Designing a minibinder against an earthworm calcium-binding protein

The target is sarcoplasmic calcium binding protein isoform 2 from Lumbricus terrestris: MSAFYLRKLKTYFVATDTDKDGVLTENDYHEMARRFIEIVKLDDAQGKKLHALAAKVWNDFFKGWATDGKSLTQDQLIASFLKRRSDPKFLESLKELMTVEFHVVDINKDGSIQLDEFTIMFRFHGIDAAHAKASFEAIDSNSDGVISLDEFLTAVVDFFTGEDEKSSSRLFWGPLV

The starting binder has 63 residues: MNEEEYKRKLAEILAEFRERYAKASPEDRPRVIRQFILDQWFARLEYDYDVFMWRKSERERRQ

Predicted complex (target, then binder):
């Protein structure tokens, strides 16, 4: 629709195409899991569980958007978000999926995300960690040094639905491409 | 899993942690504590994902 909105979705695609092969596949989610396992030092049994979750996310949320059932192009991702942008059922499902990601990142289980945890999120997505502080500060709206679940969800929903070019949520996945 | 199953899983994780910690040498205790934190972290993720999929399914059945 707008050039700004398209730039946001392209930025998200780049952050999600972690093996950089130009399409989104199940392997991109396994690569995110592999990076997280390495960063956090998960053991083999826990690594298998995280890979199982990665497979579920692809299969349950994204696979059906791919016409071949295997790979999702950038254009297909963008078209799929545009189709669902105003659907309340999709937006609730998106918030619940992002709640799962919030809890992945909240490693110490204190109910909020600190800068070091937010930086880990950028690292397993392959977003340059040098940008994590600016994005964190933009989302931490009350400047208390943590991101609450409400702040996280408000920012990510605005990222995928909003048209305000000045919104701080534009930085959720790093600088726009 | 449902909420009662989740609470039971957390109780199992705590019981296993207490046993391992009591038997662990001082050198091993940090590893045992880390494992306890990670076991709880995974139990929560499995529960959250199951809740997510159930709610998504219910919304798709309802209009």
């Amino acid at each position: 629709m707008s050039a700004f909105y398209l730039r946001k979705l392209k930025t998200y695609f780049v952050a999600t195409d972690t093996d950089k092969d130009g399409v989104l596949t199940e392997n991109d989610y396994h690569e995110m899991a592999r990076r997280f396992i390495e960063i956090v030092k998960l053991d083999d049994a826990q690594g298998k569980k995280l890979h199982a979750l990665a497979a579920k996310v692809w299969n349950d949320f994204f696979k059906g958007w791919a016409t071949d059932g295997k790979s999702l192009t950038q254009d297909q991702l963008i078209a799929s978000f545009l189709k669902r942008r105003s659907d309340p059922k999709f937006l609730e499902s998106l918030k619940e999926l992002m709640t799962v990601e919030f809890h992945v990142v909240d490693i110490n289980k204190d109910g909020s995300i600190q800068l070091d945890e937010f930086t880990i999120m950028f690292r397993f997505h392959g977003i340059d960690a040098a940008h994590a502080k600016a994005s964190f500060e933009a989302i931490d709206s009350n400047s208390d040094g943590v991101i609450s679940l409400d702040e996280f969800l408000t920012a990510v929903v605005d990222f995928f639905t909003g048209e305000d070019e000045k919104s701080s949520s534009r930085l959720f996945w790093g600088p726009l491409v | 899993m449902n909420e009662e199953e989740y609470k039971r899983k957390l109780a199992e994780i705590l019981a296993e942690f207490r046993e391992r910690y009591a038997k662990a040498s001082p050198e091993d205790r940090p590893r045992v504590i880390r494992q306890f934190i990670l076991d709880q972290w995974f139990a929560r993720l499995e529960y959250d994902y199951d809740v997510f999929m159930w709610r998504k399914s219910e919304r798709e059945r309802r209009q």

The binder's second helix lies across a mostly helical site. There the target offers hydrophobic side chains, including Phe36, Leu53, Phe61, Leu97 and Val104, among polar ones such as Asp60, Glu96 and His103. Every structure and binding effect described here is computed, and none is measured. All mutations are in the binder, and each variant is compared with the incumbent, the best design so far.

1. Does Phe52→Leu + Lys56→Arg + Arg59→Leu help or hurt? It hurts predicted binding. In the incumbent, Phe52 rests against the target's Phe61 and Leu97, Lys56 meets Ser93, and Arg59 forms a salt bridge with Glu96. The variant cannot be placed reliably. Losing the ring or the charge could be responsible.

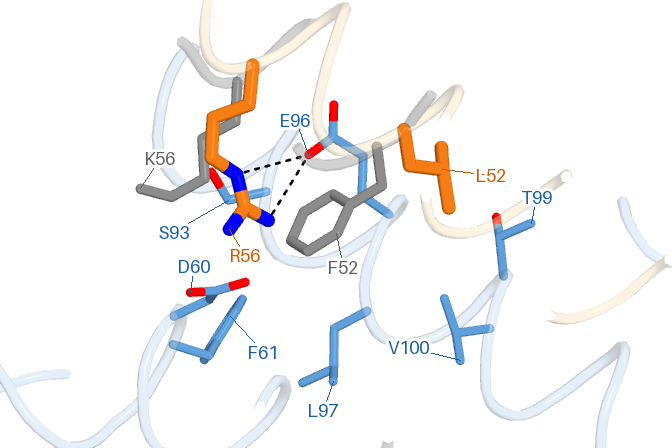
Phe52→Leu and Lys56→Arg near the target's Phe61, Ser93 and Leu97, with old side chains gray, new ones orange and target residues blue. The close-ups each come from a single predicted structure, whose polar contacts are dashed; the text counts only contacts that most of the models share.

2. Is binding better after Arg34→Phe + Arg44→Gln, or not? It is predicted to be worse. Arg34 donates a hydrogen bond to the backbone of the target's Val40, which a phenyl ring cannot do, and Arg44 lies against the target's His103. With no dependable model of the new complex, neither mutation can be singled out.

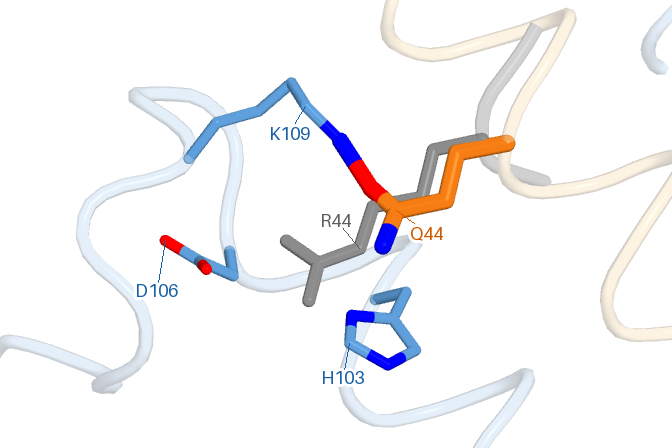
Arg44→Gln beside the target's His103, Asp106 and Lys109.

3. What consequence does Asp39→Ser + Phe42→Tyr + Arg44→Lys have for binding? Predicted binding weakens. Asp39 only grazes the target's Gln46, whereas Phe42 sits against Gln46, Lys49 and Leu50. An added hydroxyl there, or a shorter side chain at 44, may fit poorly, but the new arrangement is too uncertain to tell.

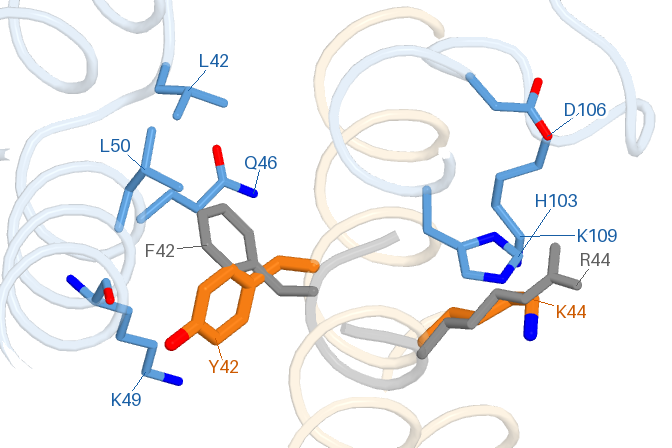
Phe42→Tyr and Arg44→Lys with the target's Gln46, Lys49, Leu50 and His103.

4. Does Arg34→Gln + Phe42→Arg help or hurt? It hurts badly in the prediction, and no convincing complex emerges. Glutamine may not reach the target's Val40 backbone, while arginine at 42 would bring positive charge toward the target's Lys49 and hydrophobic Leu50.

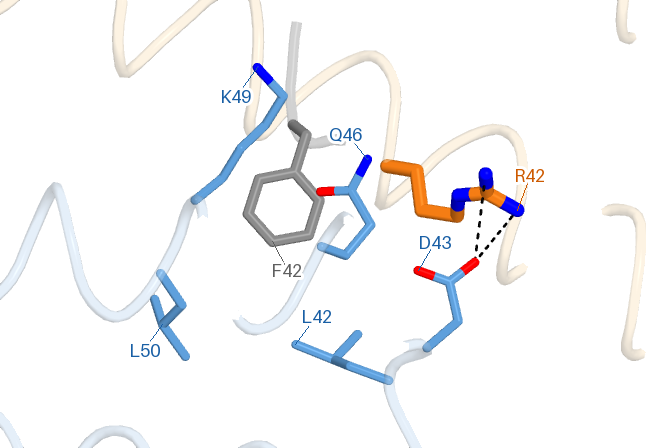
Phe42→Arg near the target's Gln46, Lys49 and Leu50.

5. Is binding better after Arg62→Leu + Gln63→Ala, or not? Not better; the prediction is about unchanged. Position 62 loses its faint touch on the target's Lys89, and position 63 trades a hydrogen bond to that lysine for a glancing contact. The binder's tip seems to contribute little. The starting design remains the incumbent.

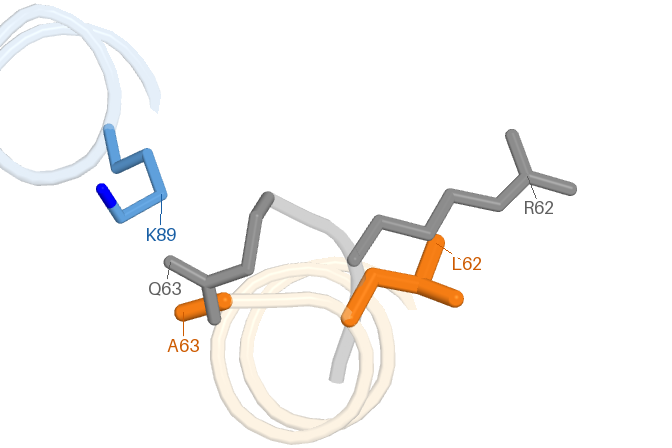
Arg62→Leu and Gln63→Ala beside the target's Lys89.

6. What consequence does Met53→Arg have? Predicted binding becomes stronger. Methionine merely leans on the target's Asp60; arginine keeps that contact and adds a salt bridge, the likely source of the gain. The binder's Tyr49 and Lys56 also gain contacts with Asp60, though Leu38 and Phe42 lose touch with the target's Gln46 and Leu50, respectively. This variant becomes the incumbent.

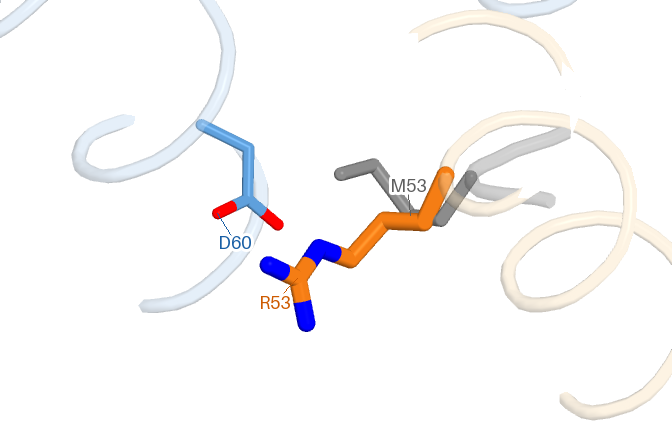
Met53→Arg beside the target's Asp60.

7. Does Ile37→Met + Asp48→Ser help or hurt? It helps predicted binding. Position 37 shifts from brushing the target's Ile107 to brushing Asn108. Ser48 rests against the target's His103, where aspartate made a hydrogen bond. The binder's Leu45 gains the target's Leu53, while Tyr49 loses some contact with Asp60. These small shifts do not clearly explain the gain. Both mutations carry forward.

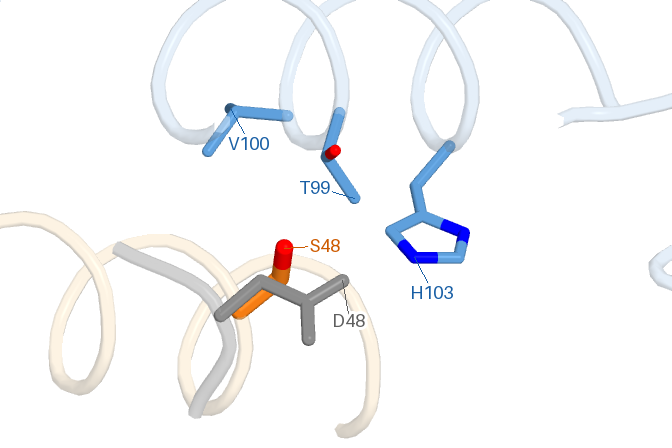
Asp48→Ser near the target's Thr99, Val100 and His103.

8. Is binding better after Leu38→Ile + Arg53→Asp, or not? It is predicted to be far worse, with no trustworthy placement. Aspartate replaces the salt bridge to the target's Asp60 with a likely repulsion. Isoleucine, branched near the backbone, may also disturb the contact that Leu38 makes with the target's Leu42.

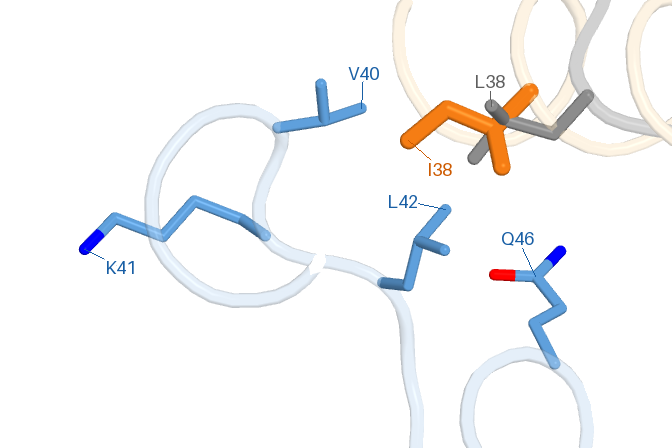
Leu38→Ile near the target's Val40, Leu42 and Gln46.

9. What consequence does Arg55→Gly have? Predicted binding becomes much weaker. Arg55 forms a salt bridge with the target's Glu96, which glycine scarcely reaches. The binder's Arg44, Leu45 and Lys56 also lose contacts, although Trp41 gains the target's Leu42. In this setting, the lost charge pair and glycine's tendency to loosen helices may both matter.

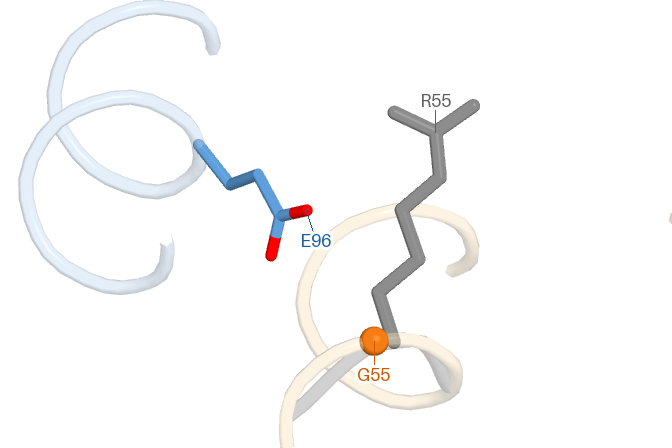
Arg55→Gly beside the target's Glu96.

10. Does Lys9→Arg help or hurt? Neither, by the prediction. Lys9, on the binder's first helix, has no lasting contact with the target. Arginine comes near the target's similarly charged Lys49, at no evident cost. The incumbent stays.

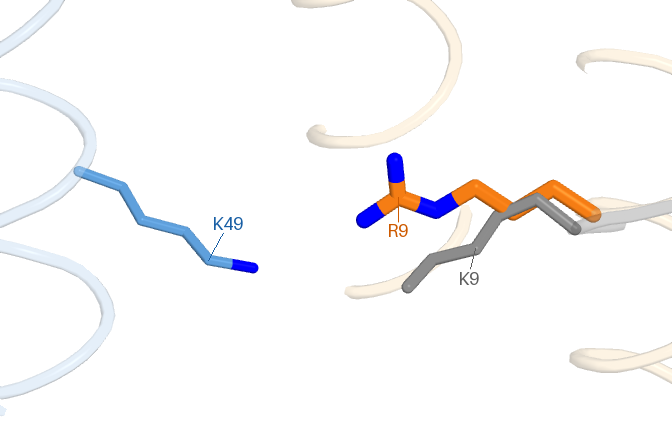
Lys9→Arg near the target's Lys49.

11. Is binding better after Trp41→Phe + Tyr49→Phe, or not? Predicted binding is far worse, and the binder finds no reliable position. Trp41 nestles against the target's Phe36, Val104 and Ile107 and hydrogen-bonds to the backbone of His103 and Val104. Tyr49 hydrogen-bonds to the target's Asp60 and Lys56 backbone. Both replacements keep a ring but remove its hydrogen-bond donor, a plausible cause.

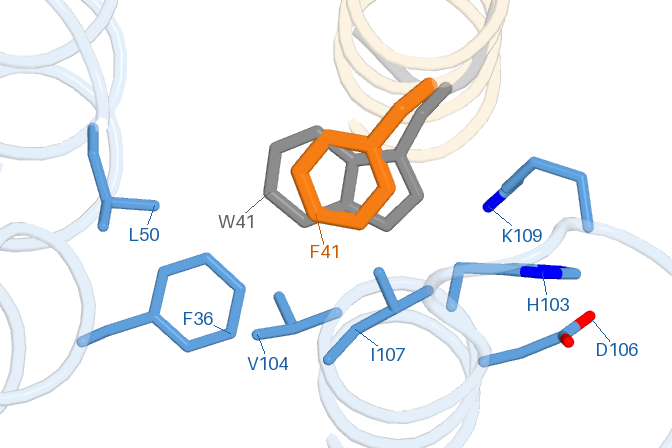
Trp41→Phe among the target's Phe36, His103, Val104 and Ile107.

12. What consequence does Trp41→Tyr + Arg55→Gly + Lys56→Leu have? Predicted binding becomes stronger. Tyr41 keeps the hydrophobic contacts and the hydrogen bond to the target's Val104 backbone, losing the one to His103 but touching Lys109. Leu56 leans on the target's Asp60, giving up lysine's backbone hydrogen bond and its contact with Ser93. Gly55 again loses the Glu96 salt bridge, while Arg59 gains one with the target's Glu92. Since Gly55 alone was very costly, its companions apparently compensate, though their shares are unknown. All three enter the incumbent.

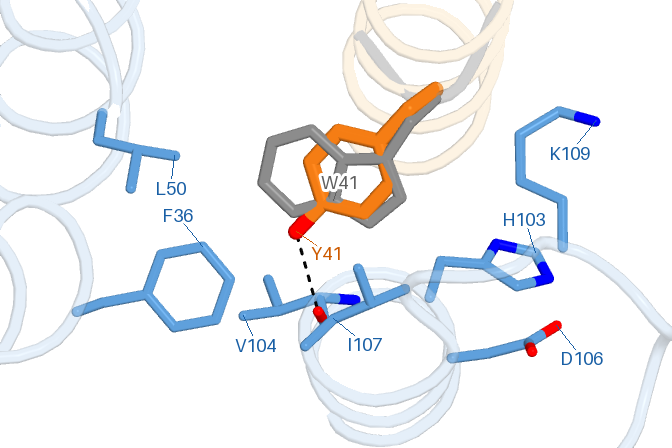
Trp41→Tyr among the target's Phe36, Val104, Ile107 and Lys109.

13. Does Leu45→Met + Glu46→Lys + Arg59→Ile help or hurt? It hurts predicted binding greatly, leaving the new contacts uncertain. Isoleucine cannot replace Arg59's salt bridges to the target's Glu92 and Glu96 or its hydrogen bond to Ser93. Methionine may also fit less well than Leu45 against the target's Leu53 and Val104. Glu46 has no regular target partner.

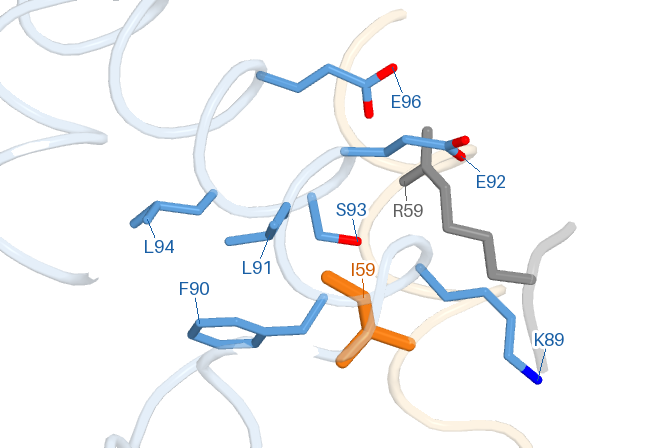
Arg59→Ile, overlaid on the earlier design's pose, near the target's Glu92, Ser93 and Glu96.

14. Is binding better after Tyr41→Leu + Arg53→Leu + Gly55→Arg, or not? It is computed to be far worse, with no credible bound arrangement. The leucines remove the groups that bond to the target's Val104 backbone and Asp60. Restoring Arg55 does not make up the difference.

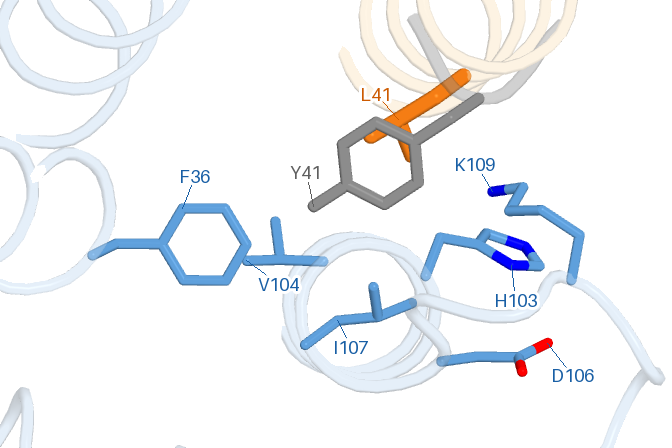
Tyr41→Leu near the target's Phe36, Val104 and Ile107.

15. What consequence does Met37→Arg + Arg44→Phe have? Predicted binding becomes much weaker, and the complex is poorly defined. In the incumbent, Met37 rests on the target's Asn108, while Arg44 makes a salt bridge and a backbone hydrogen bond with the target's Asp106. Phenylalanine can form neither, though a new charge at 37 could also interfere.

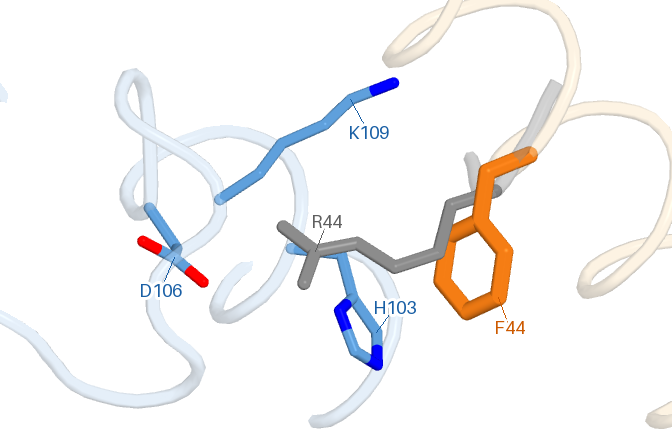
Arg44→Phe beside the target's His103, Asp106 and Lys109.

16. Does Phe52→Val help or hurt? It hurts predicted binding. Valine still meets the target's Phe61 and Glu96 but no longer reaches Ser93 or Leu97. Contacts shift around it: the binder's Leu56 gains Phe61, while Ser48 loses its hydrogen bond to His103. The smaller side chain probably leaves this patch underfilled.

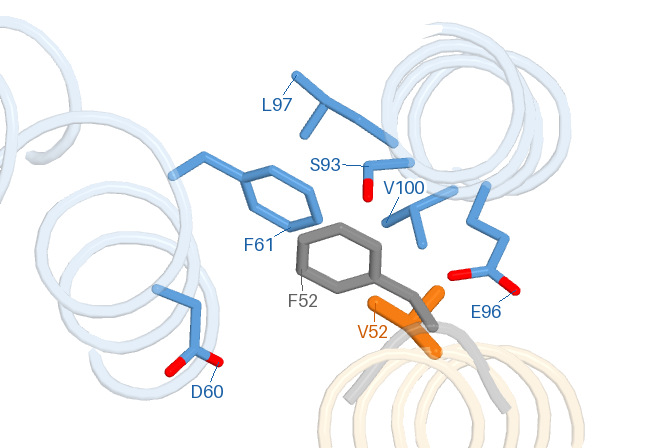
Phe52→Val among the target's Phe61, Ser93, Glu96 and Leu97.

17. Is binding better after Arg44→Asn + Arg59→Lys, or not? The prediction is far worse, and the binder's position is unresolved. Asparagine is short and neutral, so it cannot form a salt bridge with the target's Asp106. Lysine keeps the charge at 59, but may not span the target's Glu92, Ser93 and Glu96 as arginine's broad tip does.

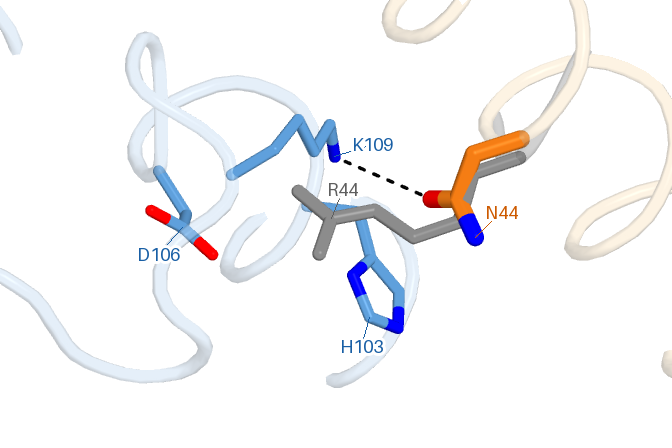
Arg44→Asn beside the target's His103, Asp106 and Lys109.

The best design is variant 12, carrying Ile37→Met + Trp41→Tyr + Asp48→Ser + Met53→Arg + Arg55→Gly + Lys56→Leu. It has a confidently modelled interface and is predicted to bind far better than the start: MNEEEYKRKLAEILAEFRERYAKASPEDRPRVIRQFMLDQYFARLEYSYDVFRWGLSERERRQ

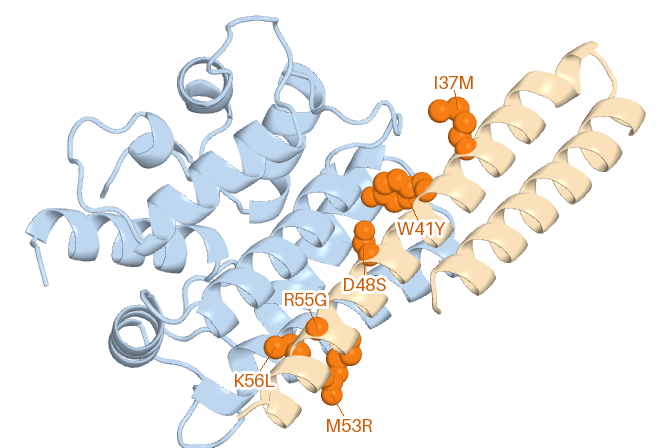
The final complex, with the target pale blue, the binder pale orange and side chains that differ from the start as orange spheres.

What, then, does this target want? The predictions favor a helix with hydrophobic side chains along its contact face and arginines facing the target's acids. Single mutations support arginine at binder position 53, opposite Asp60, and a large ring at 52, against Phe61 and Leu97.

Combined mutations give less direct support to the rest. They favor a ring that can donate a hydrogen bond at 41, near the target's Val104, and at 49, near Asp60. They favor keeping Phe42 and Leu45 on the hydrophobic surface, Arg34 at the Val40 backbone, Arg44 at Asp106, and Arg59 between Glu92 and Glu96. Positions 9, 62 and 63 tolerate the changes tried.

The predictions argue against an acid facing Asp60, a small side chain at 52, and stripping the polar groups from 41 and 49. Glycine at 55 is favored only in company with Tyr41 and Leu56, so a mutation has to be judged together with the residues around it.